# Design review: a helical minibinder against a DUF1508 domain-containing protein

The binder covers a mixed patch of its target, a DUF1508 domain-containing protein from Marichromatium. Greasy and aromatic side chains on the strands form the floor, acidic residues on the helices line one side, and a loop borders the other. The binder is a 90-residue helical minibinder.

Target sequence (possibly one domain of the protein): MPLEPLHYRMIGQDDYAVEIRIDATGDYRIENGDYTSHAPRRGCLDETQRARLQRLTSALGAPDERPAPTDTSGFIVELSIGEGATQRRYRVWEGALAEDPELEALVRALEVL

Starting design: LRKARRILRKLMGDNYDPWAEFLILRQIGLYDVKVEIDEELVKAVLDLYLNPTEENEKILEEKIIEKGVSKKKAKKIAKAAREFFKVYRQ

Modelled complex:
Amino acid sequence: MPLEPLHYRMIGQDDYAVEIRIDATGDYRIENGDYTSHAPRRGCLDETQRARLQRLTSALGAPDERPAPTDTSGFIVELSIGEGATQRRYRVWEGALAEDPELEALVRALEVL
Amino acid sequence: LRKARRILRKLMGDNYDPWAEFLILRQIGLYDVKVEIDEELVKAVLDLYLNPTEENEKILEEKIIEKGVSKKKAKKIAKAAREFFKVYRQ
């Protein structure tokens, strides 16, 4: 299966976010922070990384939303896979990732690029 | 989150690494919002990120206990942070 485009956002308080965007060709861009002066990191997936991400995206369950508990300042991951009518979207508090091993595996694979 | 970021940039100085900051802030974000974020706590988390040893895990546990967290919960928090950082340090 070809790689679906991926958009990852890990969102904290105070307008802090980290974004990872991967297009269908495997070119990726990582943007960090809230206007701090550092350039985005760019790259292209190798064959192993591409195959791993394709397998992980194929294994995901239904789109899900899980908010952060009111007593935490935790990060929320937003993940979009694909485009248009078949796009799958997930919005999950980071602390809840352990309850969804397939989603956690994909998130971790994105974060080690 | 701004206070922890300010402290981290001070502690890292010229070695500032936005990715390390991101990972450290995610761990701090799992703490109870009532836990006071000060330089000693942030330094303990940074030291554990840079060198995820049992000694640094214990130091972090002790700093969390000083903030009024039970020993059992502080031990879980520090162990989870060490395991998380071990994954991302490659």

Every structure and outcome below was computed, not measured; the effects are plausible expectations from a structural model, and no experiment has confirmed them.

In the starting model, the binder's helix 2 did most of the work. Its F22 lay against the target's M10, Y16 and V18, and its L25 against the target's Y16 and F75. Binder R26 reached the target's M10, F75 and E94 and formed salt bridges with E94 and E111. At the end of that helix, the backbone of G29 hydrogen-bonded to the backbone of target G74. Helix 1 contributed R5, which paired with target D34, and helix 5 contributed Y88, which hydrogen-bonded to target E111. Each design below was compared with the running best, which at first was this starting design.

## 1. E to I at position 21

This change replaced an acidic side chain on helix 2 with a greasy, branched one. It was predicted to be very harmful, so the running best stayed as it was. E21 had made only slight contact with the target's Y16, and with I21 the model no longer placed the binder with confidence. Losing the charge and polarity of glutamate may have mattered, but so faint a contact does not explain so large a drop.

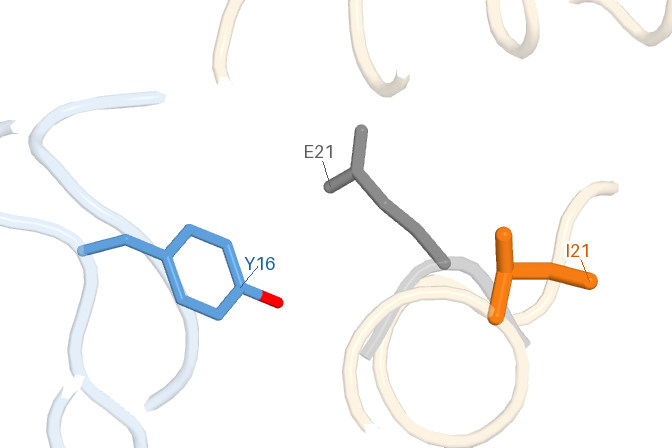
The change from E to I at position 21 near target Y16, with the old side chain in gray, the new one in orange and the target's residue in blue. The close-ups each come from a single predicted structure, whose polar contacts are dashed; only those that persist from model to model count as bonds in the text.

## 2. Y to R at position 16, G to P at position 29, L to V at position 30

The first change was in a loop, the other two near the end of helix 2. Together they made a far poorer predicted binder, and none was carried forward. Binder Y16 had no lasting contact with the target, and L30 only brushed W93 and G95. G29 had the backbone hydrogen bond to target G74. Proline has no backbone N–H to offer, which may have cost that bond, but the design cannot separate the three changes. Its binding pose was uncertain.

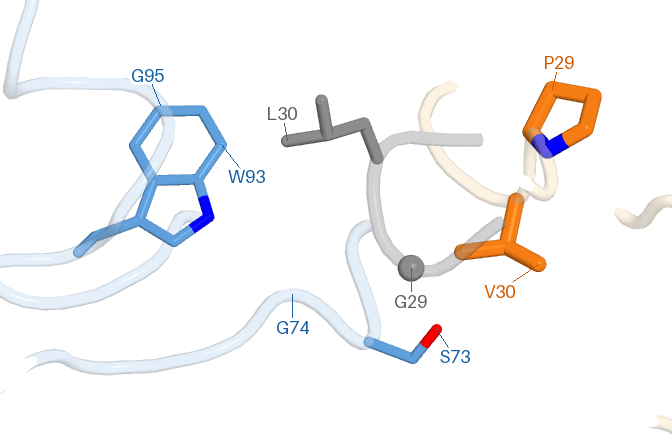
The changes from G to P at position 29 and L to V at position 30, with target S73, G74, W93 and G95.

## 3. R to Y at position 26

Here the central arginine of helix 2 became an aromatic, uncharged residue. The design came out far behind in the prediction and was set aside. R26 had combined contact with the target's M10 and F75 with salt bridges to E94 and E111. Tyrosine could still have offered a ring to the greasy residues, but it carries no positive charge for the two acids. That loss probably contributed to the model's failure to settle on a pose.

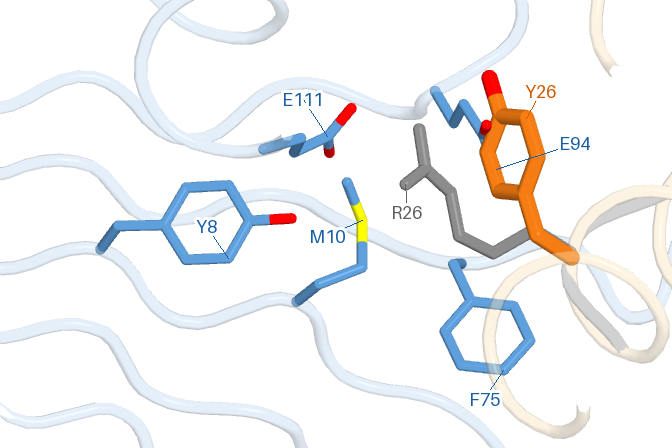
The change from R to Y at position 26, with target Y8, M10, F75, E94 and E111.

## 4. R to Q at position 2, R to K at position 5, L to W at position 25

Two changes fell on helix 1 and one on helix 2. The combination was predicted to be strongly harmful, and the running best was kept. R2 had touched target D14 and hydrogen-bonded to it through its backbone; R5 had lain against target Y16 and paired with D34; L25 had sat against target Y16 and F75. Lysine kept the charge at position 5, while tryptophan was much bulkier than leucine at position 25. That bulk may have been hard to fit, though the blame cannot be assigned within the set. No reliable docked arrangement emerged.

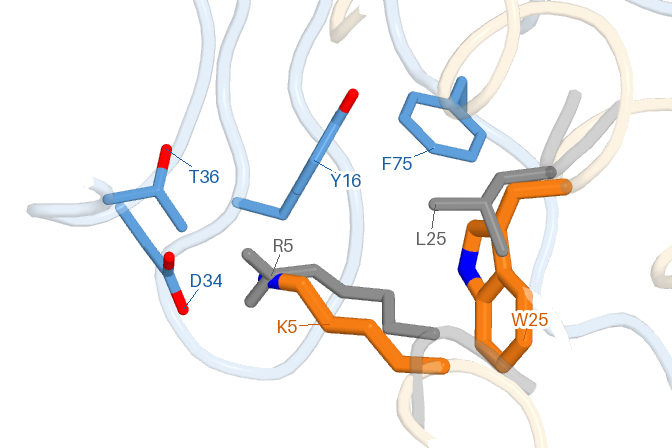
The changes from R to K at position 5 and L to W at position 25, with target Y16, D34, T36 and F75.

## 5. R to M at position 9, Y to Q at position 16

These changes affected helix 1 and the loop that follows it. The pair made a poorer predicted binder, by a plain margin, and was not adopted. R9 had grazed the target's D34 and T36, and binder Y16 had no stable partner. Methionine removed a positive charge near an acid, and glutamine removed an aromatic ring. Either could have mattered, but such weak starting contacts do not say which, and the new pose was not dependable.

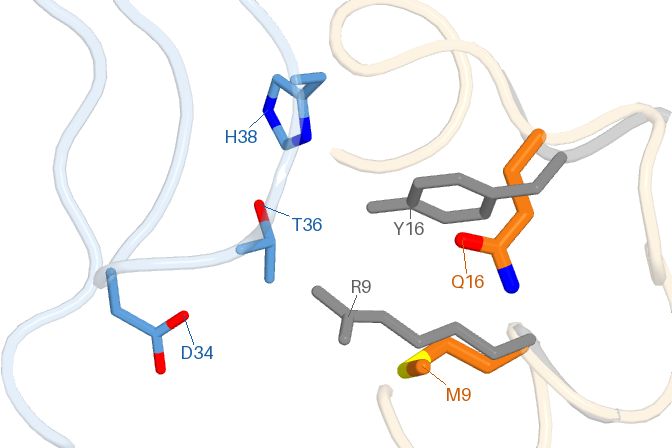
The changes from R to M at position 9 and Y to Q at position 16, with target D34, T36 and H38.

## 6. E to V at position 21, L to F at position 25

Both changes were on helix 2, facing the neighborhood of the target's Y16. This design came out far behind in the prediction, leaving the running best in place. E21 had made a light contact with target Y16, while L25 had rested on Y16 and F75. The pair swapped an acid for a small greasy residue and leucine for a larger aromatic one. Valine, like the isoleucine tried earlier at position 21, lacks glutamate's charge, which may be part of the reason. The share due to phenylalanine could not be separated here, and the model had little confidence in the complex.

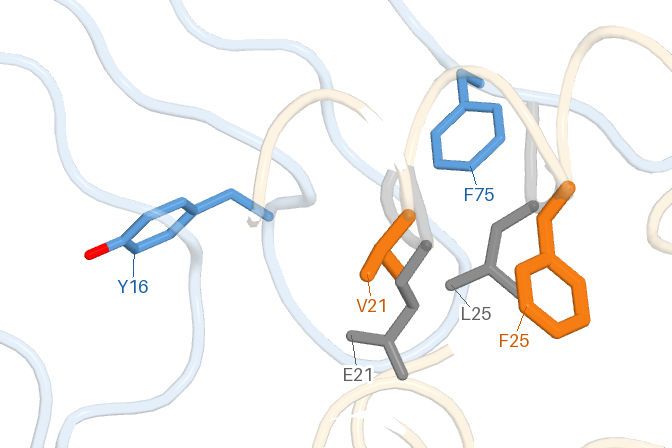
The changes from E to V at position 21 and L to F at position 25, with target Y16 and F75.

## 7. L to P at position 25, V to I at position 87, Y to E at position 88

One change struck the middle of helix 2, and two sat at the end of helix 5. Together they were predicted to be severely harmful and were dropped. L25 had covered target Y16 and F75, V87 had come just within reach of R108, and Y88 had touched E111 and V112 while hydrogen-bonding to E111. Proline tends to disrupt a helix, and glutamate at position 88 would bring a negative charge toward the target's acidic E111. Both are plausible faults, but neither was isolated, and the predicted docking was unsure.

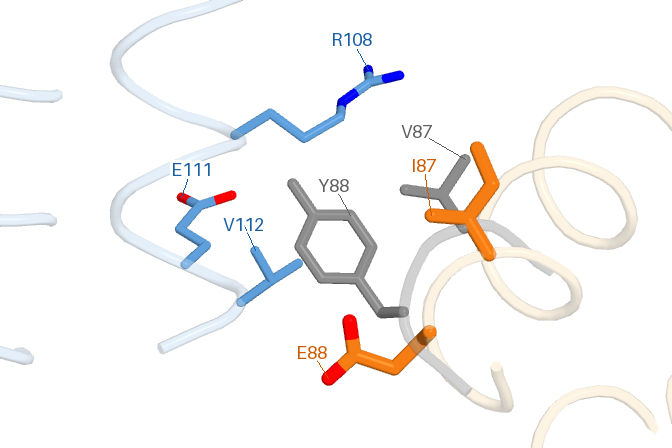
The changes from V to I at position 87 and Y to E at position 88, with target R108, E111 and V112.

## 8. G to S at position 29, V to F at position 87

This pair joined the end of helix 2 with the end of helix 5. It was a better predicted binder, and both changes entered the running best. G29 had offered only its backbone, bonded to that of target G74; S29 lay against target F75 instead. V87 had barely met target R108, whereas F87 made firm contact with it. Binder F22 also gained contact with F75. Added side-chain surface at both positions may have helped, with the credit shared between them.

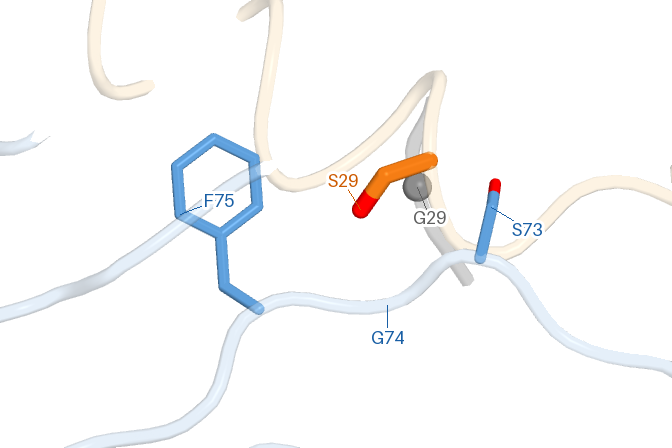
The change from G to S at position 29, with target S73, G74 and F75.

## 9. R to P at position 5

A charged residue on helix 1 gave way to proline. The change was predicted to be helpful and was carried forward. The contacts do not explain this. In the running best, R5 had rested on target Y16, and P5 had no steady partner. Binder L1 also lost its contacts with target Y16 and F75, and R2 lost its backbone hydrogen bond to D14. The result suggests that arginine was not essential at position 5, but not why proline was preferred.

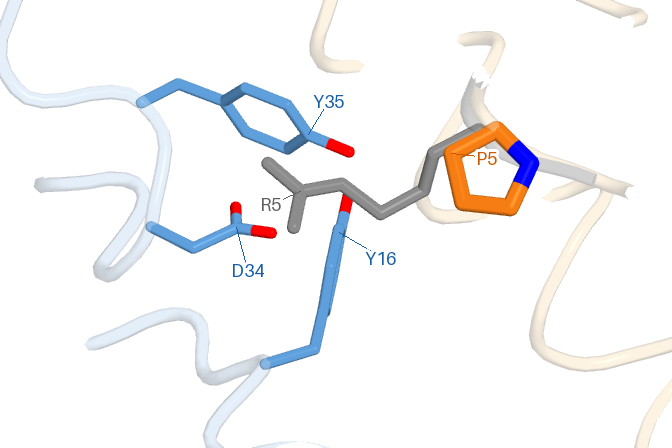
The change from R to P at position 5, with target Y16, D34 and Y35.

## 10. R to K at position 26

This change kept the positive charge on helix 2 but altered the group that carries it. It made a far poorer predicted binder, and R26 was retained. The arginine had touched the target's M10, F75 and E94 and held salt bridges to E94 and E111. Lysine could in principle pair with an acid, yet the model lost its clear view of the complex. Charge alone therefore seems insufficient; arginine's larger, flat charged group may better serve both acids and the greasy floor.

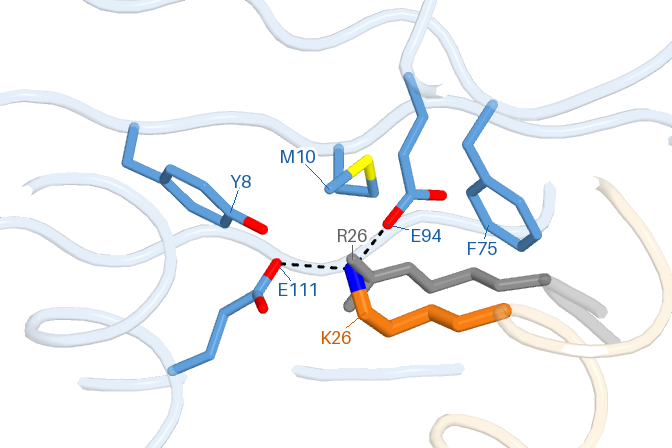
The change from R to K at position 26, with target Y8, M10, F75, E94 and E111.

## 11. L to F at position 25

This was the helix 2 change from leucine to phenylalanine, now made alone. It came out behind in the prediction, plainly but not drastically, and was not kept. Both L25 and F25 lay against the target's Y16 and F75, so the listed contacts do not account for the loss. Phenylalanine's larger, more rigid ring may simply fit this spot less well.

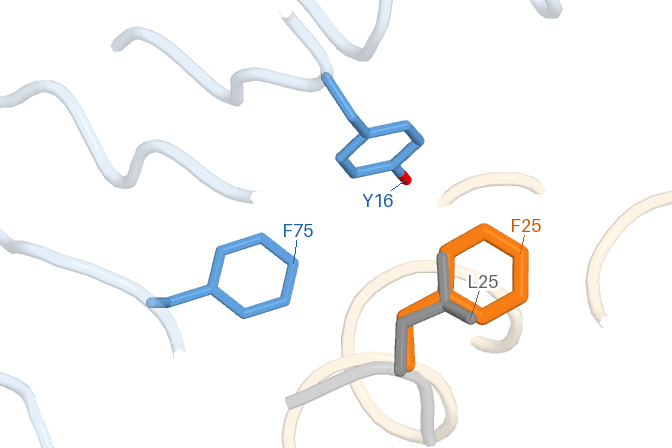
The change from L to F at position 25, with target Y16 and F75.

## 12. D to L at position 32

In the loop after helix 2, an acidic residue became a greasy one. This was a better predicted binder and became the running best. D32 had sat near the target's D71, placing two negative charges close together. L32 made no lasting contact of its own, so relief from that repulsion is the likeliest benefit. The side chain of S29 also gained a hydrogen bond to the backbone of target G74.

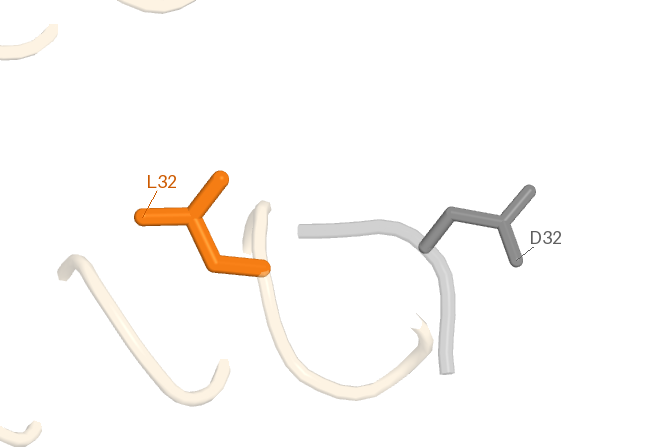
The change from D to L at position 32, where no target residue is close enough to be drawn.

## 13. R to A at position 9

This change cut a long, charged side chain on helix 1 down to a methyl group. It was predicted to be harmless, with almost no difference either way, and the running best was left unchanged. R9 had formed a salt bridge with target D34, and A9 touched nothing steadily. That bridge appears to add little, perhaps because a charge pair at a water-exposed edge often gains little overall.

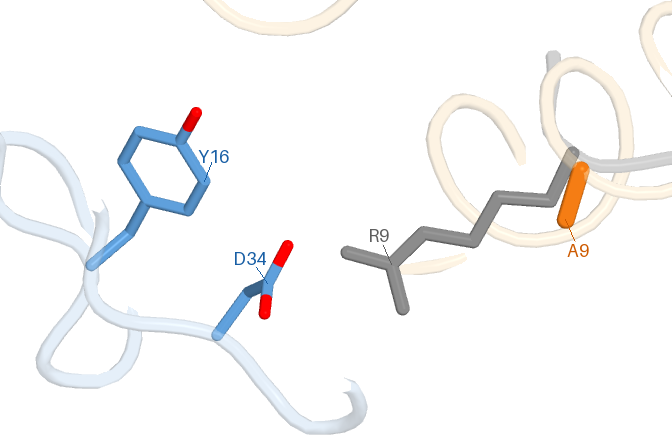
The change from R to A at position 9, with target Y16 and D34.

## 14. G to K at position 13, V to P at position 33, Y to F at position 88

Two changes were in loops and the third on helix 5. The set came out ahead in the prediction, and all of it was carried forward. Position 13 had no steady target contact before or after. V33 had lain on target S73, and P33 only skimmed it. F88 gave up tyrosine's hydrogen bond to target E111 but kept contact with E111 and V112. Binder R26 now also had the like-charged R108 nearby. The contacts do not reveal which change helped, though the hydrogen bond at position 88 was evidently dispensable in this combination.

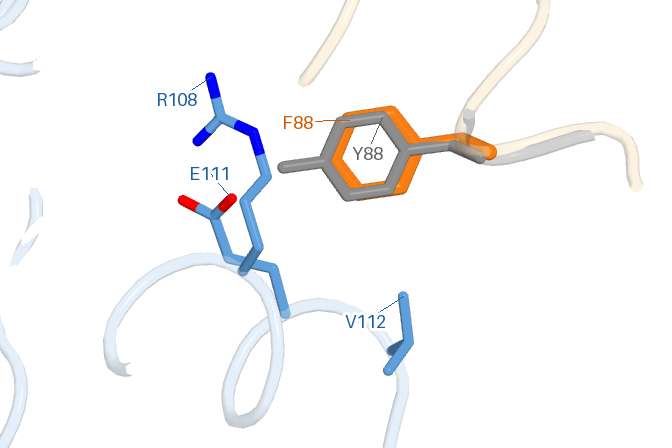
The change from Y to F at position 88, with target R108, E111 and V112.

## 15. R to A at position 26

Here the arginine of helix 2 was reduced to a small, neutral residue. The change was predicted to be profoundly harmful, and the running best kept R26. The arginine had held its contacts with M10, F75 and E94 and its salt bridges with E94 and E111, despite the target's R108 nearby. Alanine can supply neither the charge nor the reach, which probably explains why no trustworthy pose remained.

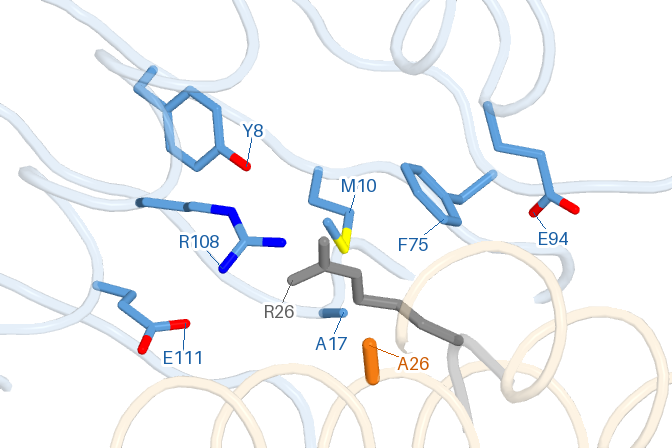
The change from R to A at position 26, with target Y8, M10, A17, F75, E94, R108 and E111.

## 16. K to N at position 34

This change removed a positive charge from the loop after helix 2. It was predicted to be harmless, roughly level with the running best, and was not adopted. K34 had only lightly met target D71, and N34 had no steady partner. S29 gained a hydrogen bond to target S73. The small loss and the small gain may have offset each other.

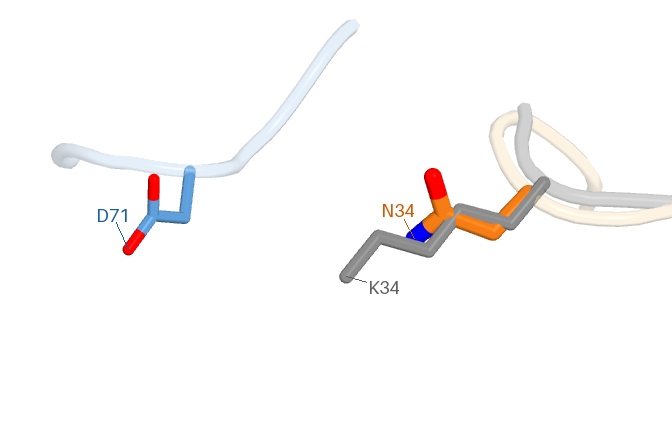
The change from K to N at position 34, with target D71.

## The final design

The last running best, from the fourteenth design, was the overall best, and a far better predicted binder than the starting design. It carried P5, K13, S29, L32, P33, F87 and F88, and the model placed it with confidence.

Final sequence: LRKAPRILRKLMKDNYDPWAEFLILRQISLYLPKVEIDEELVKAVLDLYLNPTEENEKILEEKIIEKGVSKKKAKKIAKAAREFFKFFRQ

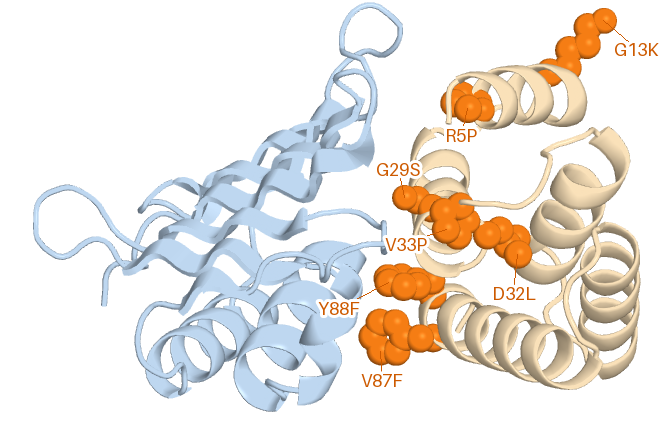
The whole final complex, with the target in pale blue, the binder in pale orange and the side chains that differ from the start as orange spheres.

## What this target wants from a binder

The predictions favor a helix laid across the target's greasy floor, with an arginine reaching its acids. Position 26 is the clearest case: tyrosine, lysine and alanine each failed badly there on their own. It needs arginine, which touches M10 and F75 while pairing with E94 and E111.

Around it, F22 covers the target's M10, V18 and F75, while P18 and W19 lie over N32 and neighboring residues. These three binder positions were never varied, so keeping them rests on their contacts alone. Position 25 favors leucine against the target's Y16 and F75; phenylalanine alone was worse, and tryptophan and proline appeared only in failing combinations. Position 21 favors glutamate, which hydrogen-bonds to target Y16 in the final model. Isoleucine alone did badly, as did valine alongside another change.

Near the target's loop, a small polar serine at position 29 suits S73, G74 and F75, although it arrived together with F87. Acidic residues are best kept away from D71, as the gain from D to L at position 32 suggests. On helix 5, aromatic residues at positions 87 and 88 fit beside R108, E111 and V112, but both came in with other changes. Glutamate at position 88 is a doubtful choice near E111, though it was never tested alone.

Helix 1 is more forgiving. Proline was favored at position 5 for reasons the contacts do not show, and alanine at position 9 cost almost nothing. For the next design, the predictions favor protecting R26, L25 and E21 first, and testing the changes that arrived together one at a time.